User: What is the target?

Expert: It is a VapC family toxin, or possibly one domain of it, from a type II toxin-antitoxin system in an unclassified Candidatus Naiadarchaeales archaeon.

User: I have its sequence and a 75-residue minibinder to start from.

Target: MARPEALTFIVIDSSVAVKWFKEETNTAEALKLREGHIKGEFILAAPELLLYELSNALRYNPDFGSEDVAKAVEEVMELQLRFIPLGKDWAKNTSDIAFKKALTFYDAAYLAAAKYLNAPLYTADKKILENAKGQFVRNIADFSVSN

Starting binder: MGAMEILQILAEKLREQGLTEEEIEEFKKIFLEEKKAFMETLNPNMSKEEYKKVAEKHNELSWELVDFLVKYVKK

Predicted starting complex, target first:
Amino acid sequence: MARPEALTFIVIDSSVAVKWFKEETNTAEALKLREGHIKGEFILAAPELLLYELSNALRYNPDFGSEDVAKAVEEVMELQLRFIPLGKDWAKNTSDIAFKKALTFYDAAYLAAAKYLNAPLYTADKKILENAKGQFVRNIADFSVSN
Amino acid sequence: MGAMEILQILAEKLREQGLTEEEIEEFKKIFLEEKKAFMETLNPNMSKEEYKKVAEKHNELSWELVDFLVKYVKK
Repeated sequence: MARPEALTFIVIDSSVAVKWFKEETNTAEALKLREGHIKGEFILAAPELLLYELSNALRYNPDFGSEDVAKAVEEVMELQLRFIPLGKDWAKNTSDIAFKKALTFYDAAYLAAAKYLNAPLYTADKKILENAKGQFVRNIADFSVSN
Repeated sequence: MGAMEILQILAEKLREQGLTEEEIEEFKKIFLEEKKAFMETLNPNMSKEEYKKVAEKHNELSWELVDFLVKYVKK
């Protein structure tokens, strides 16, 4: 019997998720993340904050009206991403990351999720890439699906 | 594309990793209970007290599901 690939977590942030709905740099890599999750090659995860940040990013896209934003958010909810809820220690853990890495509390929440899951965070956010270099943070441009 | 399809795909992947059928059934139960609890939070006719209880239940099931997966998913 062939040895199966181990199932893993991958964390994403809104900078990646927005690429599913707007053609821009690295949309191809972001779509591979979405497709791999749908195929069960890995589990995409994020803090629940992702839905609000995605909604807000699309809110200010001139090509998106109210119904377009709602539909996009509903499509993401249908994907059954593993959303990491708030826990008792999240404020301390997230604040420690935000202070240490000079990031917003919102950006630090994604790092906190990745640390909890012991999983990589794929992002296109330059501030996260610059300020949080380490084993958890990867540029979306570097994503590829193994064969 | 819906929740049931993703559940079946994840269950098969977990089985391929060596989880027992009992562990798979536990996973399916938690997954479905979490989704049911989430859907209950969408009921607009709840009292404030009823909503608080359902929301707490959903949060607990969400953590139970995450912790189940962390235990069995390699990283």

Where is the site?

Expert: It spans target strand residues F9, I43 and R82 to I84, helix residues around I38, E78 and Y116, and loop residues including L7, Q80 and P85. The binder meets it with three helices and a C-terminal tail. All structures and effects here are computed, with no lab measurement behind them.

User: Each step is compared with the parent sequence, the best design up to then. What does L10->H do in the binder's first helix?

Expert: It is predicted to improve binding. Leucine rests against target I43, whereas histidine hydrogen-bonds to the backbone of target H37. An exposed backbone group probably rewards a polar partner, which leucine cannot supply. H10 enters the parent sequence.

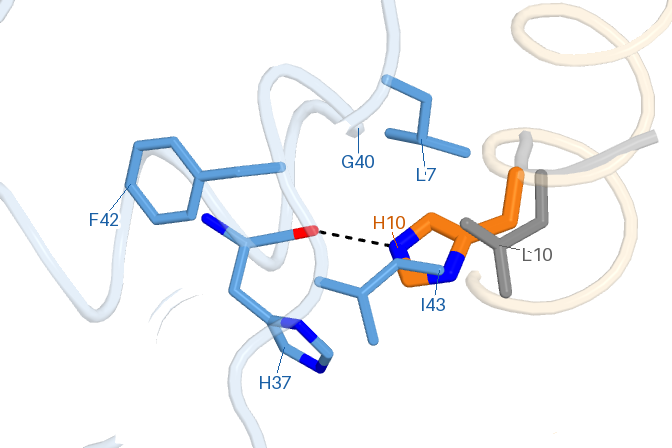
L10->H near target H37 and I43, with the old side chain gray, the new one orange and target residues blue. Only one of the repeated predictions is pictured each time, with dashes for its possible hydrogen bonds; the text goes by what most predictions agree on, which may be fewer bonds.

User: And Q17->I, further along that helix?

Expert: This is a predicted gain, and it is kept. Isoleucine retains glutamine's contact with target L7 and also reaches E5. Binder L69 and Y72 pick up contacts with L7, though the tail loses those with target T8 and N118. A branched hydrocarbon may settle better against this partly nonpolar loop.

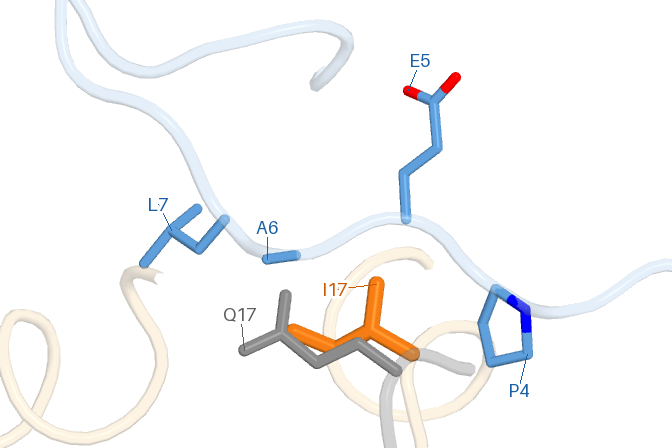
Q17->I beside target P4, E5, A6 and L7.

User: What about M1->V/K35->Y, at the N-terminus and in the second helix?

Expert: The pair is expected to enhance affinity, and both changes carry forward. Valine touches target I38 as methionine does. Lysine only grazes target Q80, while tyrosine lies against it and hydrogen-bonds to target E78. The backbone of binder A3 also bonds to E78, and binder I6 meets I38. Tyrosine's contacts are suggestive, but neither change is tested alone.

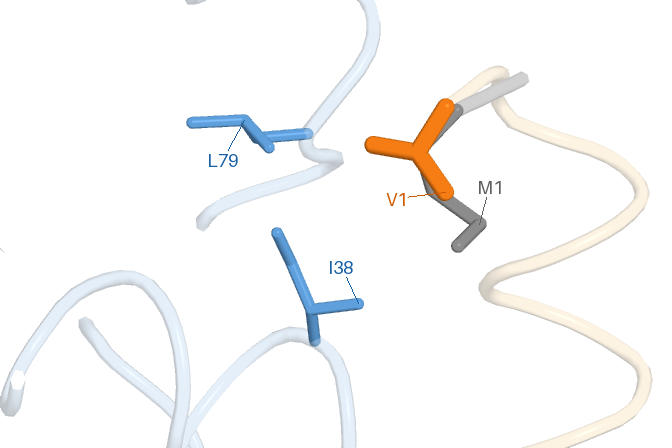
The M1->V change with target I38 and L79.

User: How does L69->Y fare in the third helix?

Expert: Predicted binding is reduced, so leucine stays. It nestles among target L7, F9, I43 and R82, and tyrosine keeps all but L7. Despite new contacts elsewhere, binder H10 loses its packing with target H37, and binder D67 its hydrogen bond to target Y116. The larger, hydroxyl-tipped ring may fit this mostly nonpolar patch poorly.

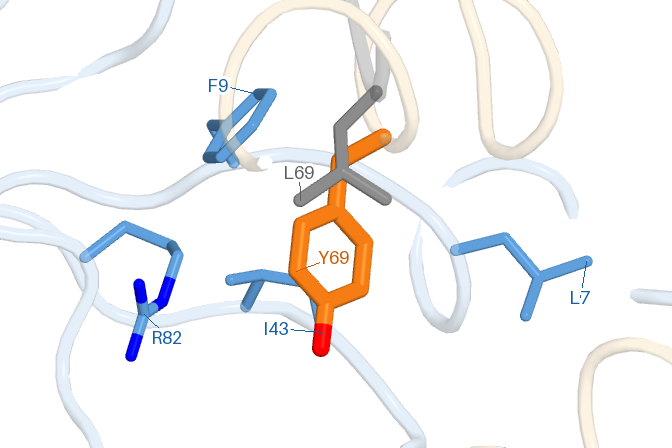
L69->Y among target L7, F9, I43 and R82.

User: What happens with I9->V in the binder's first helix?

Expert: Predicted binding is unchanged. Both side chains lean on target K39, so the extra carbon seems dispensable, although binder V66 loses touch with target I84. The parent sequence keeps isoleucine.

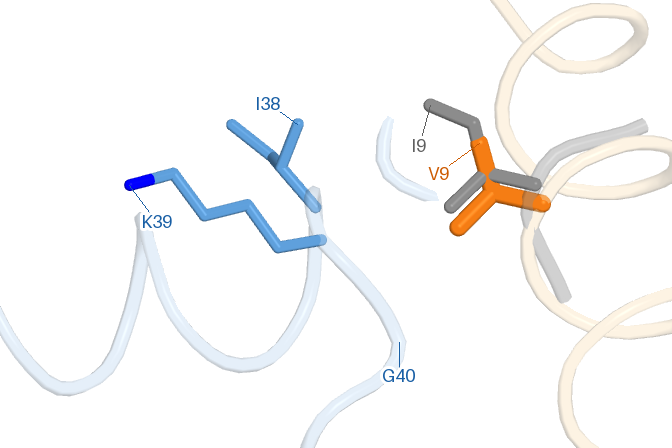
I9->V next to target I38, K39 and G40.

User: And F38->Q in the second helix?

Expert: Predicted binding is improved, and Q38 is adopted. Glutamine preserves phenylalanine's contact with target M77 and adds a hydrogen bond to target Q80. Binder Y35 also settles against target E78, while binder I6 and V66 each lose a contact. The spot seems to suit a side chain with a nonpolar stem and a polar tip.

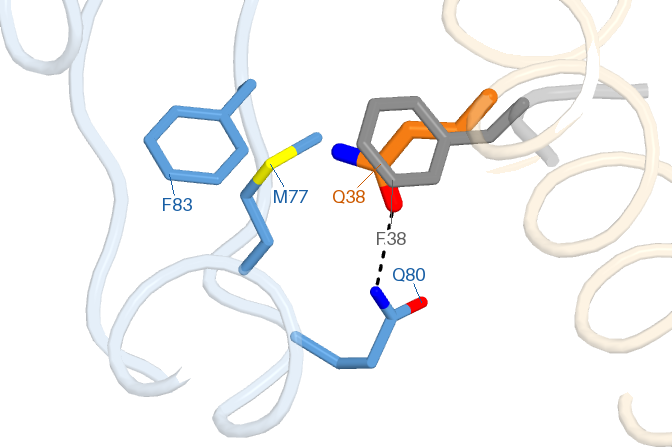
F38->Q with target M77, Q80 and F83.

User: Back in the first helix, what does K13->L do?

Expert: It makes no appreciable difference to predicted binding. Lysine lies against target G40, and leucine touches target L7 instead. With other contacts both appearing and disappearing, the exchange looks even. K13 remains.

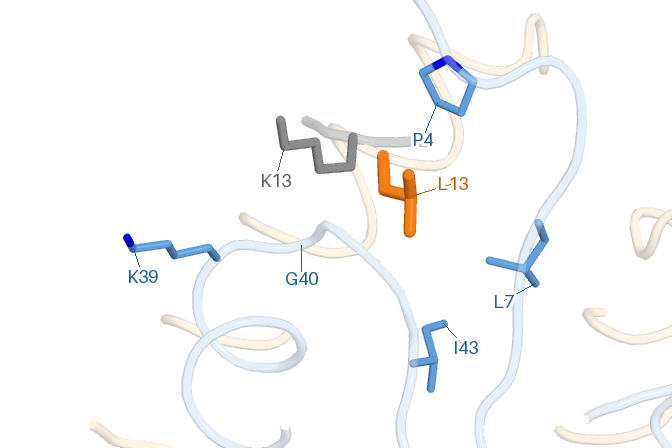
K13->L near target L7, G40 and I43.

User: What about Y35->R/Q38->F, both in the second helix?

Expert: Together they give a predicted loss and are dropped. Arginine forms a salt bridge with target E78, replacing tyrosine's hydrogen bond and packing. Phenylalanine still touches target M77 but cannot hydrogen-bond to Q80. Reversing the earlier gain at binder position 38 probably contributes, while arginine's own effect is unresolved.

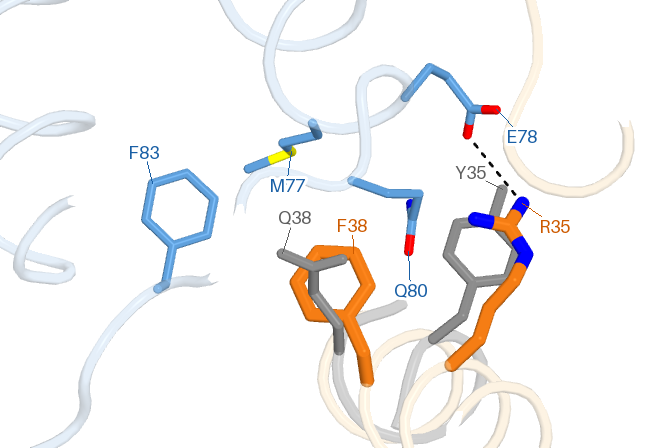
Y35->R/Q38->F facing target M77, E78 and Q80.

User: And M39->S in the same helix?

Expert: The prediction is essentially level. Methionine only brushes target M77, and serine makes no lasting contact, so this position probably contributes little. The parent sequence stays as it is.

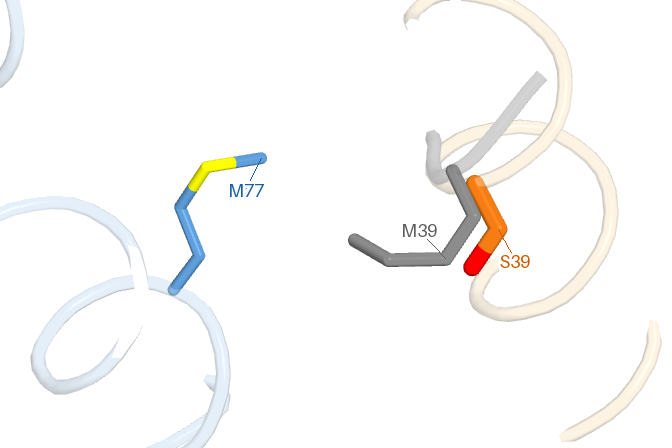
M39->S beside target M77.

User: In the third helix, what does N59->Q do?

Expert: Expected affinity is about the same. Both amides rest on target P85, and the longer glutamine also hydrogen-bonds to the backbone of target L86. Binder Y72 reaches target R3 as well. These additions bring no evident benefit, and N59 stays.

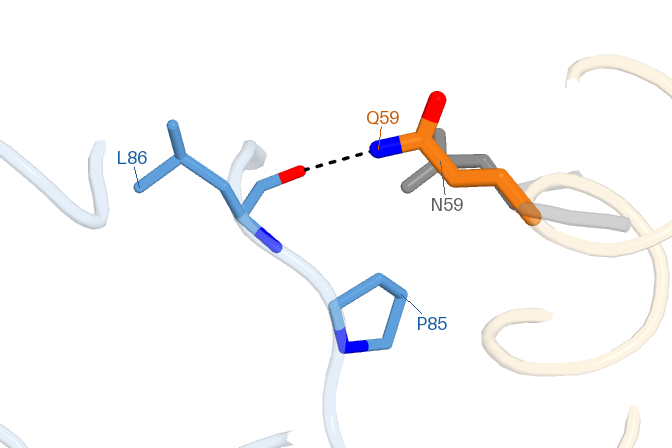
N59->Q with target P85 and L86.

User: And N59->F?

Expert: That is a large predicted loss, and it is discarded. Asparagine sits against target P85, but with phenylalanine the binder has no reliable predicted placement, so there are no new contacts to interpret. A rigid, bulky ring may be unwelcome where flexible amides fit.

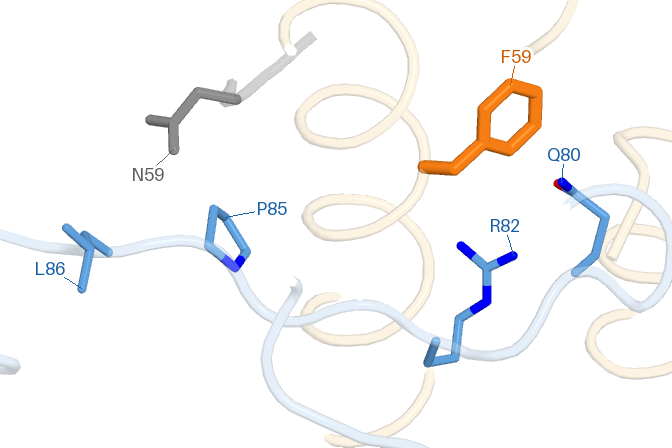
N59->F laid onto the parent sequence's pose, near target R82, P85 and L86.

User: What about N59->L/L65->W, both in that helix?

Expert: The combination is predicted to impair binding severely and is not kept. Position 59 still touches target P85, and tryptophan meets target R82 as leucine does. Further away, hydrogen bonds from binder D67 to target Y116 and from binder K74's backbone to target N118 disappear. Lost polarity at 59 or added bulk at 65 could be responsible, but the local contacts do not explain the size of the drop.

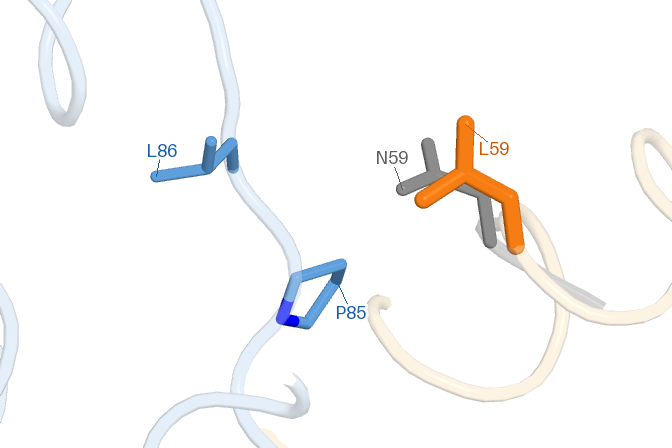
The N59->L change beside target P85 and L86.

User: How does Q38->E compare in the second helix?

Expert: Predicted binding holds steady. Glutamate keeps both the contact with target M77 and the hydrogen bond to Q80, supporting the idea that a polar tip matters here, charged or not. Distant salt bridges to target R3 and K88 appear, and binder Y35 loses its packing with target E78. Q38 is retained.

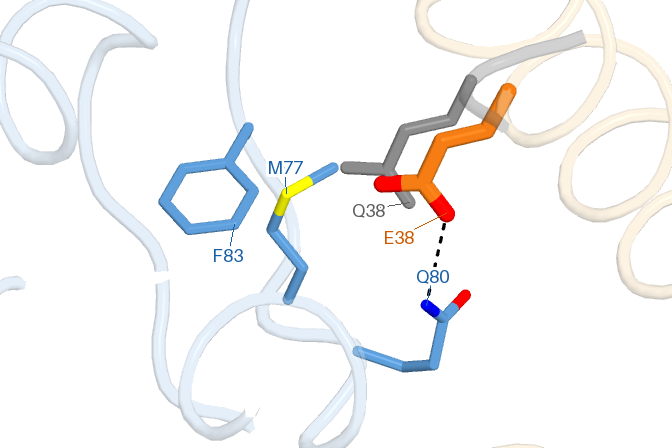
Q38->E with target M77, Q80 and F83.

User: And F31->I/Y35->R in that helix?

Expert: This pair is expected to reduce affinity, so the parent sequence stands. Phenylalanine lies against target Q80, whereas isoleucine only skims Q80 and R82. Arginine again trades tyrosine's contacts for a salt bridge with target E78, and binder Q38 loses its bond to Q80. Both arginine variants lack that bond and both have a second change, so arginine cannot be singled out.

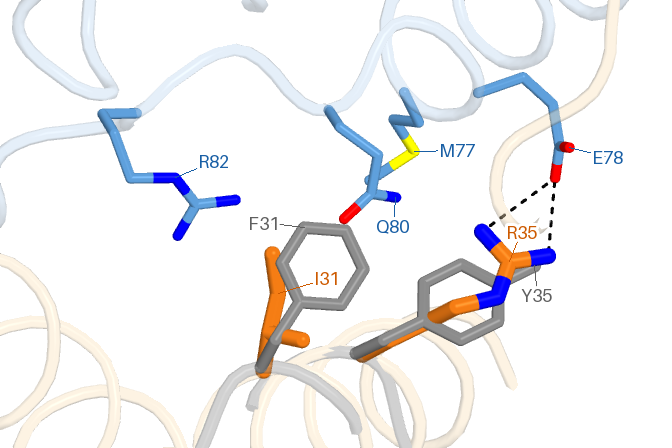
F31->I/Y35->R near target E78, Q80 and R82.

User: What does G2->S do near the binder's N-terminus?

Expert: No real shift in binding is predicted. Either residue has only glancing contact with target E78, so the hydroxyl appears to add little. At the far end, binder K74's backbone switches its hydrogen bond from target N118 to L7. Glycine stays.

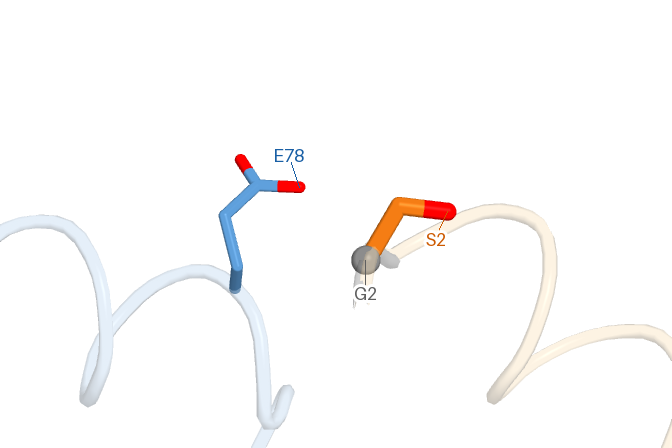
G2->S beside target E78.

User: And I9->V/V73->I, in the binder's first helix and tail?

Expert: Predicted binding is again unchanged, and neither is adopted. Valine at 9 keeps target K39 but loses I38. Isoleucine at 73 extends from target F9 to L7 and T8, while binder L69 and Y72 lose their contacts with L7. The tail may simply be taking over its neighbors' role.

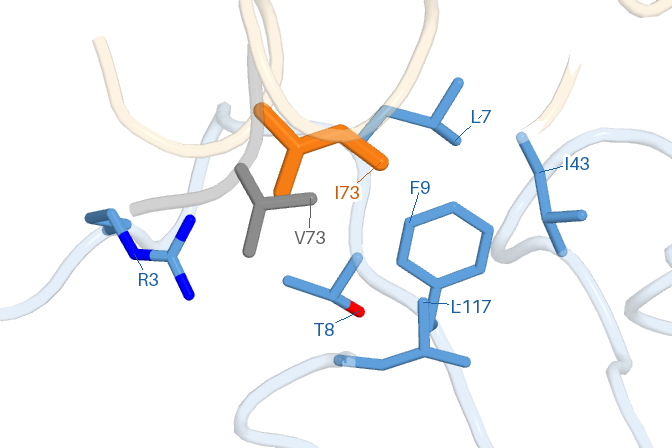
The V73->I change with target L7, T8 and F9.

User: Which design is best overall?

Expert: It is the one carrying M1->V/L10->H/Q17->I/K35->Y/F38->Q. It shows a large predicted gain over the start, with a confidently modelled interface.

Final binder: VGAMEILQIHAEKLREIGLTEEEIEEFKKIFLEEYKAQMETLNPNMSKEEYKKVAEKHNELSWELVDFLVKYVKK

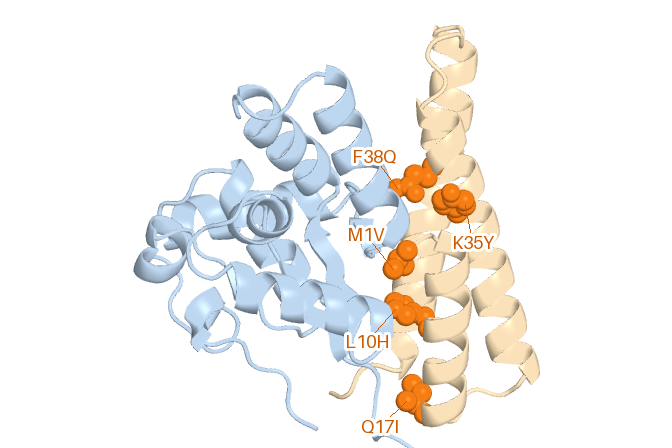
The final complex, with the target pale blue, the binder pale orange and side chains that differ from the start as orange spheres.

User: So what does this target want from a binder?

Expert: The predictions favor aliphatic side chains against its nonpolar patch: binder I17 at target L7, and binder L69 among target L7, F9, I43 and R82. Around that patch they favor well-placed hydrogen bonds, from histidine at binder position 10 to the target H37 backbone, and from glutamine or glutamate at 38 to target Q80.

The favored design also sets binder Y35 against target E78 and binder F31 against Q80, though neither is tested in isolation. Likewise, binder W63 covers target I84, P85 and Y116, binder E34 pairs with R82, and binder D67 bonds to Y116, but these positions are never varied.

Binder positions 2, 9, 13, 39 and 73 appear to tolerate the changes tried, and 59 accepts either amide. The predictions argue against phenylalanine at 38 or 59, tyrosine at 69, leucine at 59 combined with tryptophan at 65, and both combinations containing arginine at 35. They favor side chains matched to the local size and polarity, since an extra hydrogen bond or salt bridge does not always bring a predicted gain.